Client: The target is a Streptomyces response regulator transcription factor, and the binder is a nanobody.
Target sequence: MDHPPVIDEVELRILRLLCEGLGEAAIGRRVGLGHRTVQRRMRNLMTRWQVSGRVALGARAQELGLLSASGKG
Starting nanobody, the first template: QVQLQESGGGSVQAGGSLRLSCVASGSGIEVPRMDWYRQAPGKQRELVAGISRDGSTKYGDFVKGRFTISRDNAKNTVYLQMDSLKPEDTAVYYCAAIVRLPNGYYYQYWGHGTQVTVSS

Here is the predicted structure of the unmutated complex.
């Protein structure tokens, strides 16, 4: 049986915008999702990674190498 | 199917050097992160070094400038140049990677490990 994913591409887009300082409504507009959907995806990610809050989520993402220069194209 | 394959391990005398390699293979994959970990008998596995696709690096504190991580993005291959080796560097060294599959999901994969033995 396969391991669960670390993150999907939509969640990664949300996470990167969050770390740029955007609020959830603005993130939703950028990724084409409703505000509540963005909130739900962030909560699911926090549960999956066993972290609480936006700062811890960002720190974990940085630790995993998911935030660096993927936008540095 | 994704596979990570390490190579380059072996035995050397203290003060010597080794170069480890790891290739991530699979159809349609992207590899944003590749890492080296090690585990010595009786110890917990610890991060040696990690590198992202953009070249950003991270090293375990014990490395103290003796090891250098690099990668070839076109080949999805990570390298660890290990210089000034000490007996306490003796361990199994594991390649690990975060891999994006064609389904758009990111997964962590591990290699089987390669033994590094440093003699006095």
């Amino acid at each position: 049986m396969d391991h669960p994913p670390v993150i999907d591409e939509v969640e990664l887009r949300i996470l990167r915008l969050l770390c740029e300082g955007l609020g959830e409504a603005a993130i939703g507009r950028r990724v084409g999702l409703g505000h509540r959907t963005v909130q739900r995806r962030m909560r699911n990610l926090m549960t999956r990674w066993q972290v609480s809050g936006r700062v811890a989520l960002g720190a974990r993402a940085q630790e995993l190498g998911l935030l660096s220069a993927s936008g540095k194209g | 199917q994704v596979q990570l394959q390490e190579s380059g391990g072996g035995s050397v005398q203290a003060g010597g050097s080794l170069r480890l390699s790891c290739v991530a293979s699979g159809s349609g994959i992207e590899v944003p992160r590749m890492d080296w970990y090690r585990q010595a008998p009786g110890k917990q596995r610890e991060l040696v070094a990690g590198i992202s696709r953009d070249g950003s690096t991270k090293y375990g504190d014990f490395v103290k400038g003796r090891f250098t991580i690099s990668r070839d993005n076109a080949k999805n291959t990570v390298y660890l140049q290990m210089d000034s080796l000490k007996p306490e560097d003796t361990a199994v060294y594991y390649c690990a990677a975060i891999v994006r599959l064609p389904n758009g999901y990111y997964y962590q994969y591990w290699g089987h490990g390669t033994q590094v033995t440093v003699s006095s």
Binding strengths and structures here all come from computation; none has been measured at the bench.

Client: Trial 1 makes two changes to the template: Ser56Val in CDR2 and Ile98Asn in CDR3, counting residues straight along the chain. What do the old residues touch, and what happens?

Consultant: For the starting nanobody, the model settles on no reliable placement against the target, so no contacts can be assigned to Ser56 or Ile98. With both changes in, predicted affinity decreases, and the template stays as it is. The variant has no dependable placement either, so contacts can't explain the drop. One change gives a polar residue an oily side chain and the other does the reverse, and this trial can't say which matters.

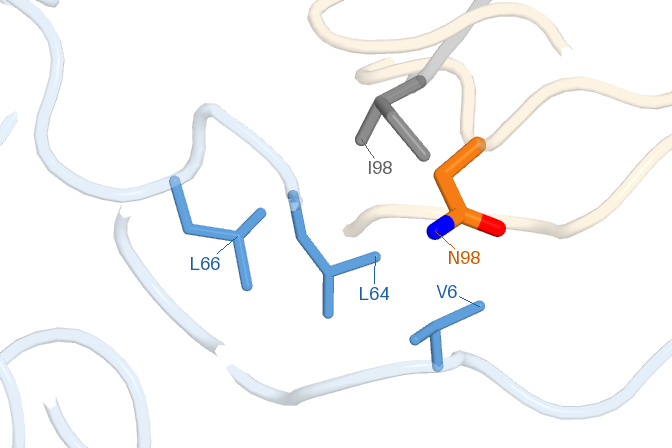
Close-up of Ile98Asn, with the old side chain in gray, the new one in orange and the target's Val6, Leu64 and Leu66 in blue. Here and below, any dashes link polar atoms that lie close in one sampled model; the discussion ignores those that don't recur across predictions.

Client: Trial 2 goes back to the template and makes one change in CDR3, Tyr106Ile. Does swapping an aromatic ring for a branched aliphatic chain matter?

Consultant: What Tyr106 touches is still unknown, for want of a trustworthy placement. Computed binding stays about level, and the change is not kept. Ile106 comes without a reliable placement too, so all the trial offers is a hint that this position can do without tyrosine.

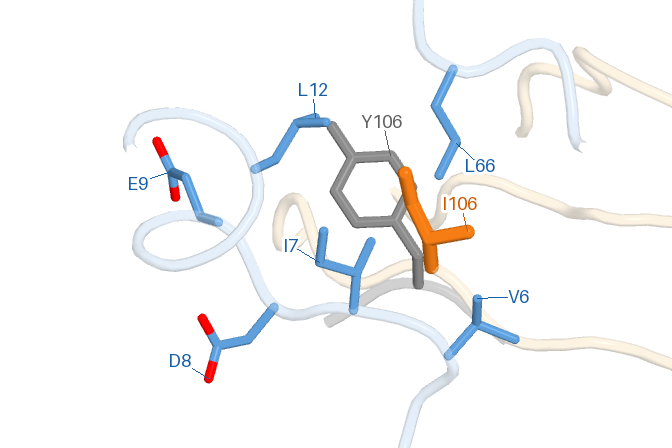
Close-up of Tyr106Ile, with the target's Val6, Ile7, Asp8, Glu9, Leu12 and Leu66.

Client: Trial 3 is Gln108Trp, near the end of CDR3. It replaces a polar side chain with the largest aromatic one. What does the prediction say?

Consultant: Gln108 has no assignable contacts. Predicted affinity increases, and Trp108 is carried forward in the new template. The model now places the tryptophan against the target's Val6. A likely reason is that a broad, mostly nonpolar ring system suits an oily valine better than glutamine's polar amide does.

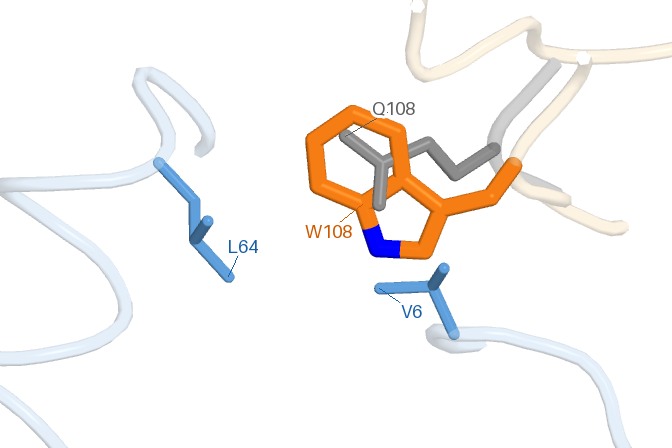
Close-up of Gln108Trp, with the target's Val6 and Leu64.

Client: Trial 4 is Tyr105Gly, also in CDR3, which strips away a whole side chain. What is Tyr105 doing before the change?

Consultant: It rests against Pro5 and Asp8 of the target. Even so, the glycine variant is expected to be a far stronger binder, and Gly105 joins Trp108 in the template. Gly105 itself only grazes Ile7. Nearby, the backbone of Trp108 gains a hydrogen bond with the backbone of Pro4, and the binder's Tyr109 comes to lie on His3, while Tyr107 lets go of Pro4. Perhaps a bulky side chain at 105 keeps the rest of the loop from settling, and glycine removes that obstacle.

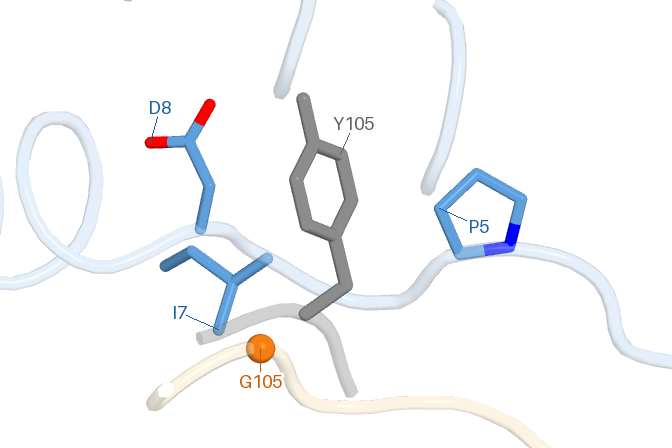
Close-up of Tyr105Gly, with the target's Pro5, Ile7 and Asp8.

Client: Trial 5 turns to CDR1 with Glu30Ser, trading a negative charge for a small polar group. Does Glu30 have a partner on the target?

Consultant: No lasting one is predicted. Yet predicted affinity falls sharply, and the template keeps Glu30. With Ser30 the model no longer finds a dependable placement, so there are no new contacts to read. The contacts don't explain a loss this large.

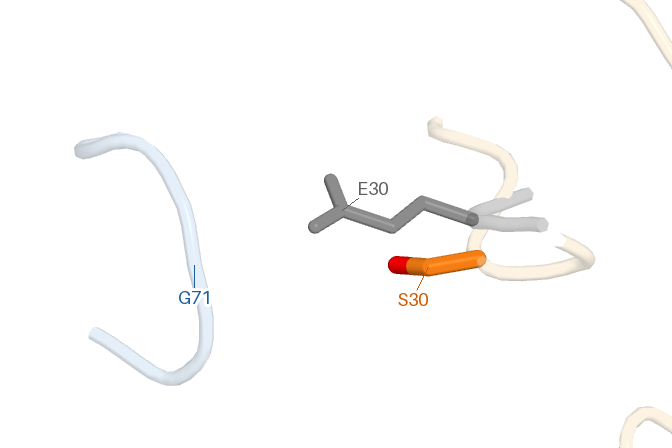
Close-up of Glu30Ser, with the variant laid onto the earlier design's pose and the target's Gly71 shown.

Client: Trial 6 tries the same position with Glu30Asn. Asparagine is nearer to glutamate in size but carries no charge. Does that help?

Consultant: Glu30 starts from the same situation, with no steady contact. The asparagine variant is again expected to be a much weaker binder, and it is set aside. The placement is lost here as well. Both replacements remove the negative charge, so the charge may matter indirectly, but no contact confirms it.

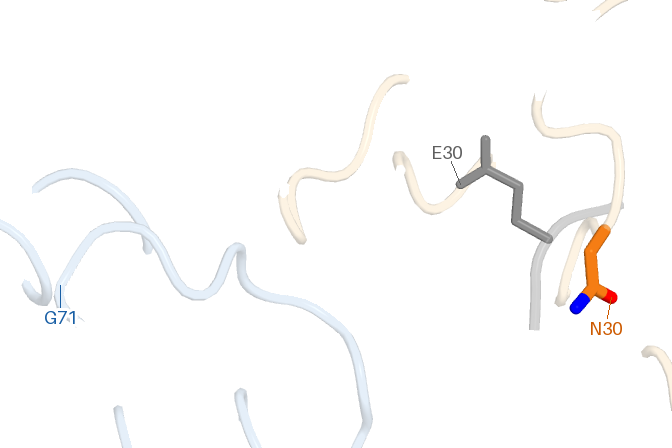
Close-up of Glu30Asn, with the target's Gly71.

Client: Trial 7 is Tyr107Gln in CDR3, an aromatic ring exchanged for a polar amide. What does Tyr107 hold on to?

Consultant: Its ring lies against His3 and Pro5 of the target. With glutamine, computed binding goes down, and Tyr107 stays. The Gln107 side chain does form a hydrogen bond to the backbone of His3. Elsewhere, Pro32 meets Gly65, Arg33 forms a salt bridge with Glu63, and the Arg53 side chain bonds to the backbone of Gly65. Against that, Arg100 loses its salt bridge with Glu9, Trp108 its backbone bond with Pro4, and Tyr109 its contact with His3. Probably one polar bond doesn't make up for a ring against this proline-rich stretch.

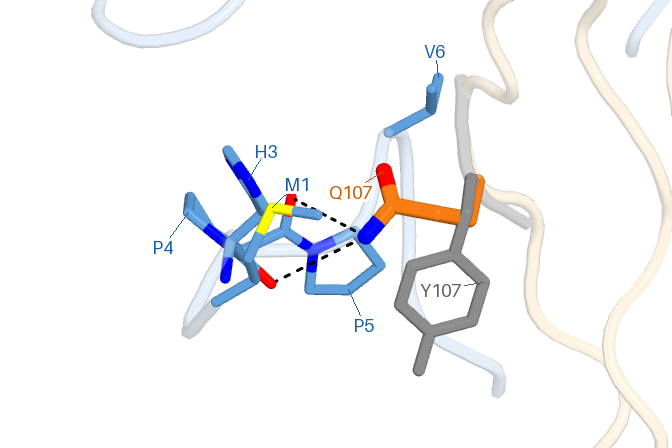
Close-up of Tyr107Gln, with the target's Met1, His3, Pro4, Pro5 and Val6.

Client: Trial 8 is Trp108Tyr, which keeps an aromatic residue at the position but a smaller one. What is at stake?

Consultant: Trp108 covers Val6, and its backbone shares a hydrogen bond with the backbone of Pro4. Predicted affinity is much lower with tyrosine, so the template retains tryptophan. Tyr108 still reaches Val6, but the backbone bond to Pro4 is gone, and so is Tyr109's contact with His3. The smaller ring may simply offer too little nonpolar surface here.

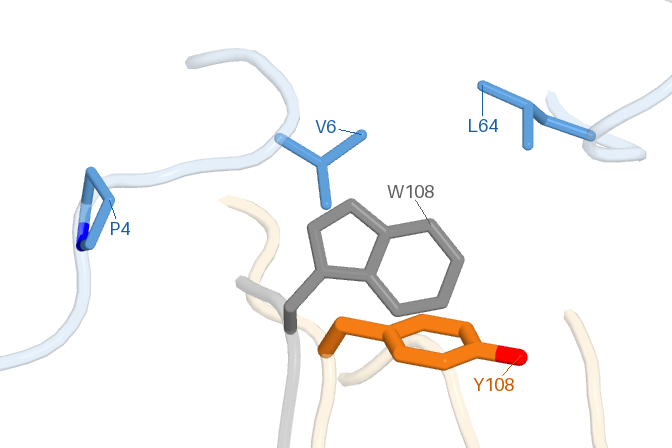
Close-up of Trp108Tyr, with the target's Pro4, Val6 and Leu64.

Client: Trial 9 is Tyr106Gly. This time the template has a modelled placement, so what does Tyr106 contribute?

Consultant: Two things. Its backbone makes hydrogen bonds with the backbones of Val6 and Ile7, and its ring covers Ile7, Leu12 and Leu66. Removing the ring leaves predicted affinity roughly unchanged, and the template isn't altered. Gly106 keeps both backbone bonds but loses the ring's contacts. Pro32 now meets Gly65, while Arg100 gives up its salt bridge with Glu9, moves onto Leu12 and sits near the target's Arg16, a like charge. The backbone bonds need no particular side chain, which may be why glycine is tolerated.

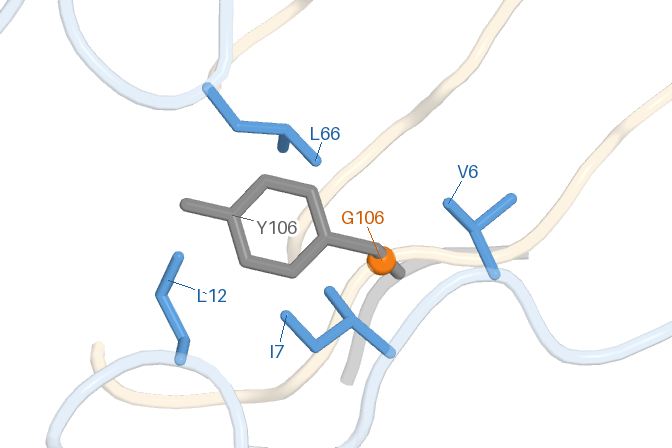
Close-up of Tyr106Gly, with the target's Val6, Ile7, Leu12 and Leu66.

Client: Trial 10 returns to CDR1 with Arg33Phe, a positive charge replaced by an oily ring. What does Arg33 touch?

Consultant: Its side chain hydrogen-bonds to the backbone of Glu63 and also lies on Leu64. The phenylalanine variant is expected to be a far weaker binder, and Arg33 remains. No reliable placement survives the change. Phenylalanine could still cover a leucine, but its side chain can't form that hydrogen bond and has no charge to offer beside an acidic residue, which probably counts against it.

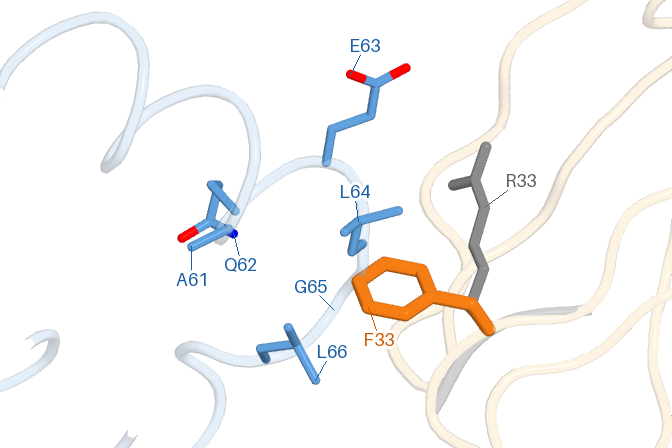
Close-up of Arg33Phe, with the variant laid onto the earlier design's pose and the target's Ala61, Gln62, Glu63, Leu64, Gly65 and Leu66 shown.

Client: Trial 11 is Ile98Thr in CDR3. The two side chains are both branched, but threonine is smaller and carries a hydroxyl. Where does Ile98 sit now that there is a placement?

Consultant: It nestles against Val6 and Leu64 of the target. Predicted affinity drops steeply with threonine, and the template is unchanged. Thr98 keeps only slight contact with the same two residues, and the whole placement shifts. Pro32 gains Gly65, but Arg100 loses its salt bridge with Glu9, and residue 106 loses its backbone bond with Ile7. A shorter, more polar side chain seems a poor match for an oily pocket-side neighbourhood.

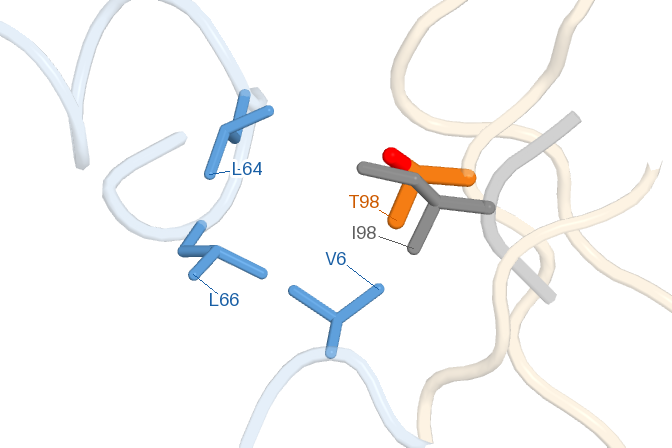
Close-up of Ile98Thr, with the target's Val6, Leu64 and Leu66.

Client: Trial 12 is Gly104Asn, which adds a polar side chain next to Gly105. Is Gly104 in contact with anything?

Consultant: Only marginally, with Glu9. Computed binding holds about steady, and the change is not carried forward. Asn104 has the same marginal contact with Glu9. Pro32 picks up Gly65, and the Arg53 side chain bonds to that residue's backbone, yet these additions bring no predicted gain. Position 104 probably lies too far toward the edge of the interface to matter much.

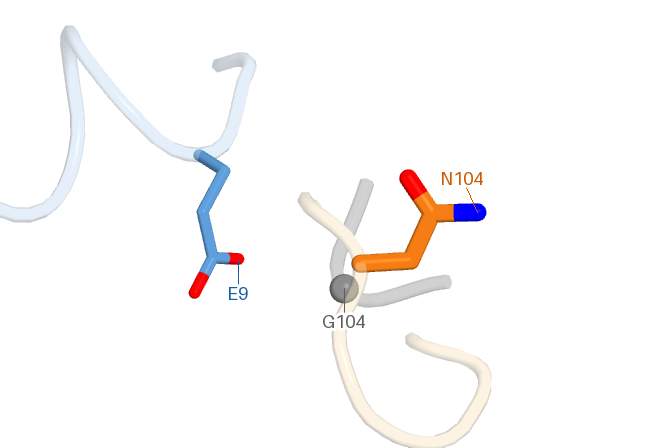
Close-up of Gly104Asn, with the target's Glu9.

Client: Trial 13 pairs two CDR3 changes, Ile98Val and Gly105Asn. One trims an oily side chain, and the other puts a polar one where glycine stands. What do the old residues do?

Consultant: Ile98 covers Val6 and Leu64, and Gly105 just brushes Ile7. Together the changes give lower predicted affinity, and neither is kept. Val98 has only light contact with Val6 and Leu64. Asn105 gains more, lying on Asp8 and forming a side-chain hydrogen bond to the backbone of Glu9, and Pro32 reaches Gly65. However, Trp108 loses its backbone bond with Pro4, and Tyr109 leaves His3. The shorter side chain at 98 and the bulkier one at 105 could each contribute, and this trial doesn't separate them.

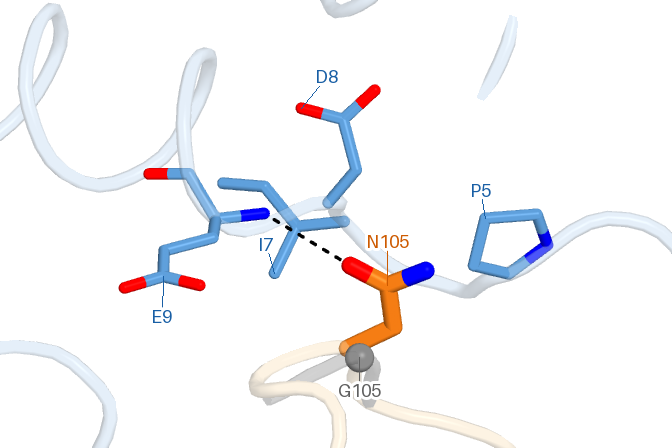
Close-up of Gly105Asn, with the target's Pro5, Ile7, Asp8 and Glu9.

Client: Trial 14 is another pair, Ile98Leu and Tyr106Phe. Both keep the general character of the side chain. How do they start out?

Consultant: Ile98 lies on Val6 and Leu64. Tyr106 bonds through its backbone to Val6 and Ile7, and its ring covers Ile7, Leu12 and Leu66. Predicted affinity rises with the pair, and both Leu98 and Phe106 enter the template. Leu98 keeps its two contacts and adds Leu66, while Phe106 preserves everything Tyr106 had. Pro32 now meets Gly65. The Arg53 side chain bonds to the backbone of Gly65, though it also sits near Arg16, a like charge. Trp108's backbone bond with Pro4 and Tyr109's contact with His3 both disappear, so neither is essential. The extra oily contact at 98 may help, but the credit can't be divided between the two changes.

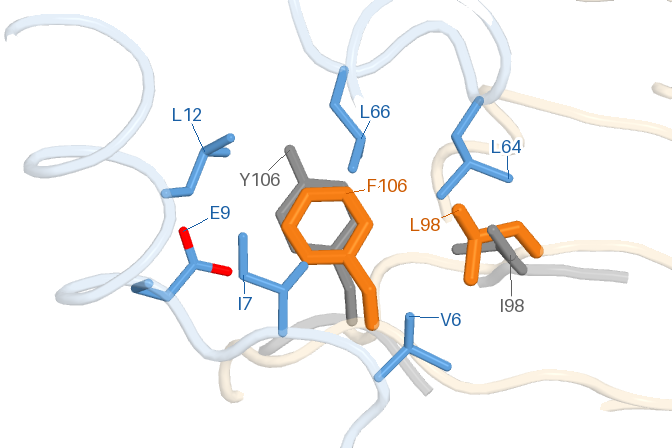
Close-up of Ile98Leu and Tyr106Phe, with the target's Val6, Ile7, Glu9, Leu12, Leu64 and Leu66.

Client: Trial 15 is Tyr107Phe, which removes just a hydroxyl. What does Tyr107 touch in the current template?

Consultant: Met1 and Pro5. Computed binding barely moves, and the template keeps tyrosine. Phe107 lies on Pro4 and Pro5 instead. The aromatic ring seems to do the work here, with little need for the hydroxyl.

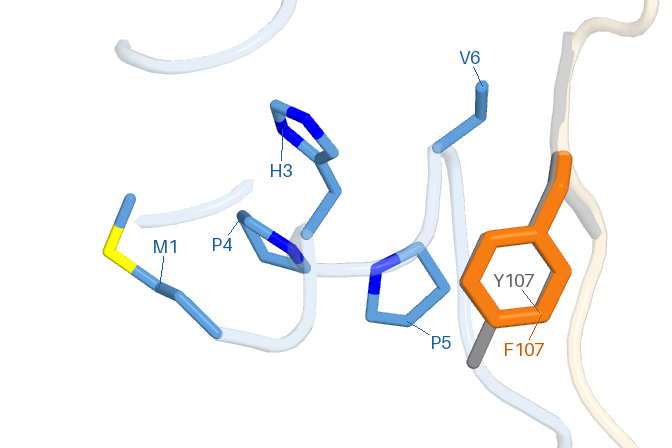
Close-up of Tyr107Phe, with the target's Met1, His3, Pro4, Pro5 and Val6.

Client: Trial 16 is Pro32Lys in CDR1, a compact, rigid residue exchanged for a long, charged one. What is Pro32's role?

Consultant: It sits against Gly65 and Leu66 of the target. The lysine variant is expected to be a much weaker binder, and Pro32 stays. The model loses its dependable placement, so Lys32 has no contacts to report. A charged, flexible chain is likely a poor substitute beside glycine and leucine.

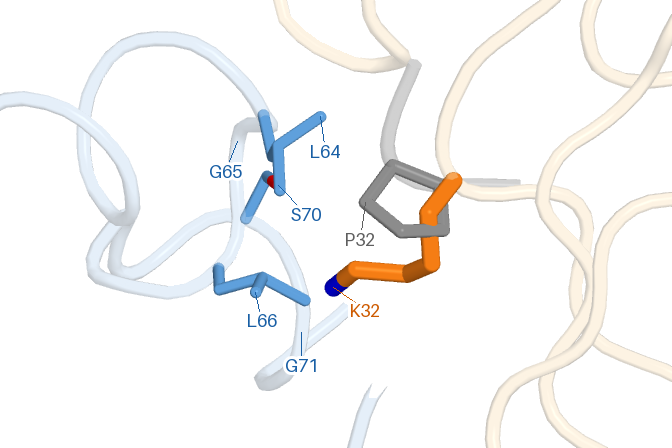
Close-up of Pro32Lys, with the target's Leu64, Gly65, Leu66, Ser70 and Gly71.

Client: Trial 17 is Tyr107Ala, which removes the ring altogether. Tyr107 still touches Met1 and Pro5. What follows?

Consultant: Predicted affinity plunges, and the change is rejected. With Ala107 there is no reliable placement at all. Set beside the phenylalanine and glutamine variants, this suggests that position 107 needs an aromatic ring.

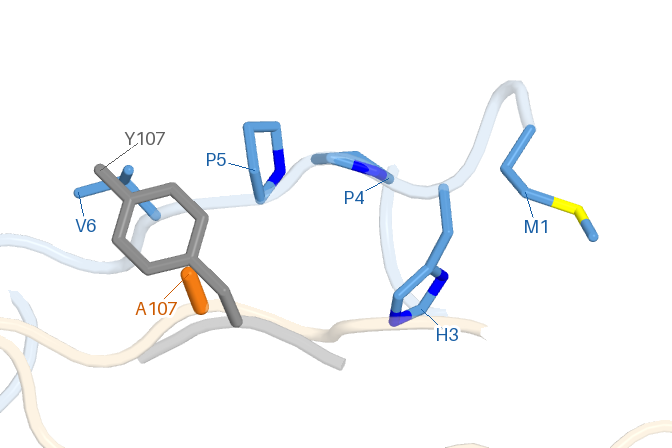
Close-up of Tyr107Ala, with the target's Met1, His3, Pro4, Pro5 and Val6.

Client: Which design stands at the end, and how does it compare with the start?

Consultant: The template from trial 14 is the overall best. It carries Gln108Trp, Tyr105Gly, Ile98Leu and Tyr106Phe, is predicted to bind far more strongly than the starting nanobody, and has a well-defined modelled interface.
Final sequence: QVQLQESGGGSVQAGGSLRLSCVASGSGIEVPRMDWYRQAPGKQRELVAGISRDGSTKYGDFVKGRFTISRDNAKNTVYLQMDSLKPEDTAVYYCAALVRLPNGGFYWYWGHGTQVTVSS

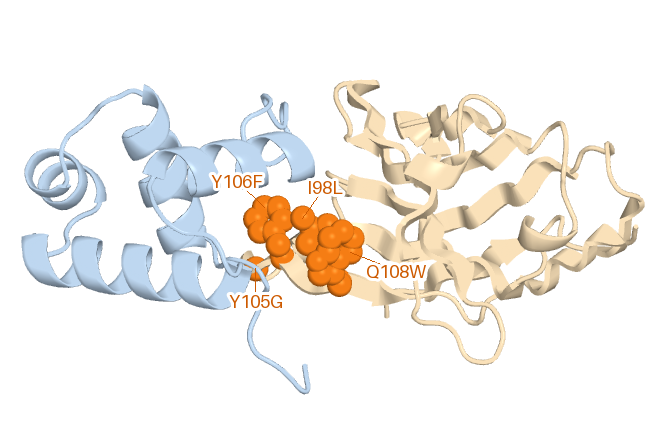
The whole final complex, with the target in pale blue, the binder in pale orange, and the side chains that differ from the start as orange spheres.

Client: What does this target want from a binder?

Consultant: The predictions favor a CDR3 that lays oily and aromatic side chains over the target's nonpolar patch, with CDR1 and CDR2 gripping its edge.

Position 98 calls for a full-sized aliphatic side chain against Val6, Leu64 and Leu66. Threonine alone is much worse, while the asparagine, valine and leucine results each come with a second change. Position 108 favors tryptophan over both glutamine and tyrosine. Position 107 needs an aromatic ring near Met1 and Pro5, and either tyrosine or phenylalanine serves. Position 105 favors glycine over tyrosine; asparagine there is less clear, because it was tried alongside Val98. Position 106 is forgiving, since its backbone makes the bonds to Val6 and Ile7, and position 104 tolerates asparagine.

In CDR1, the predictions favor keeping Arg33 by Glu63 and Leu64, and Pro32 by Gly65 and Leu66. Glu30 is also best kept, though its contacts don't show why.

Some contacts in the final model have not been tested by any change: Arg100 with Glu9, Lys58 with Glu63, Asp54 with Ser68, and Arg53 with Gly65 and Ser70. The two salt bridges make sense beside acidic residues, but the Arg100 one is lost in trial 9 with little predicted cost. Arg53 already sits near the target's Arg16, so more positive charge there looks unwise.

What to avoid, then, is a polar or shortened side chain at 98, loss of the ring at 107, a smaller ring at 108, bulk at 105, and lysine at 32.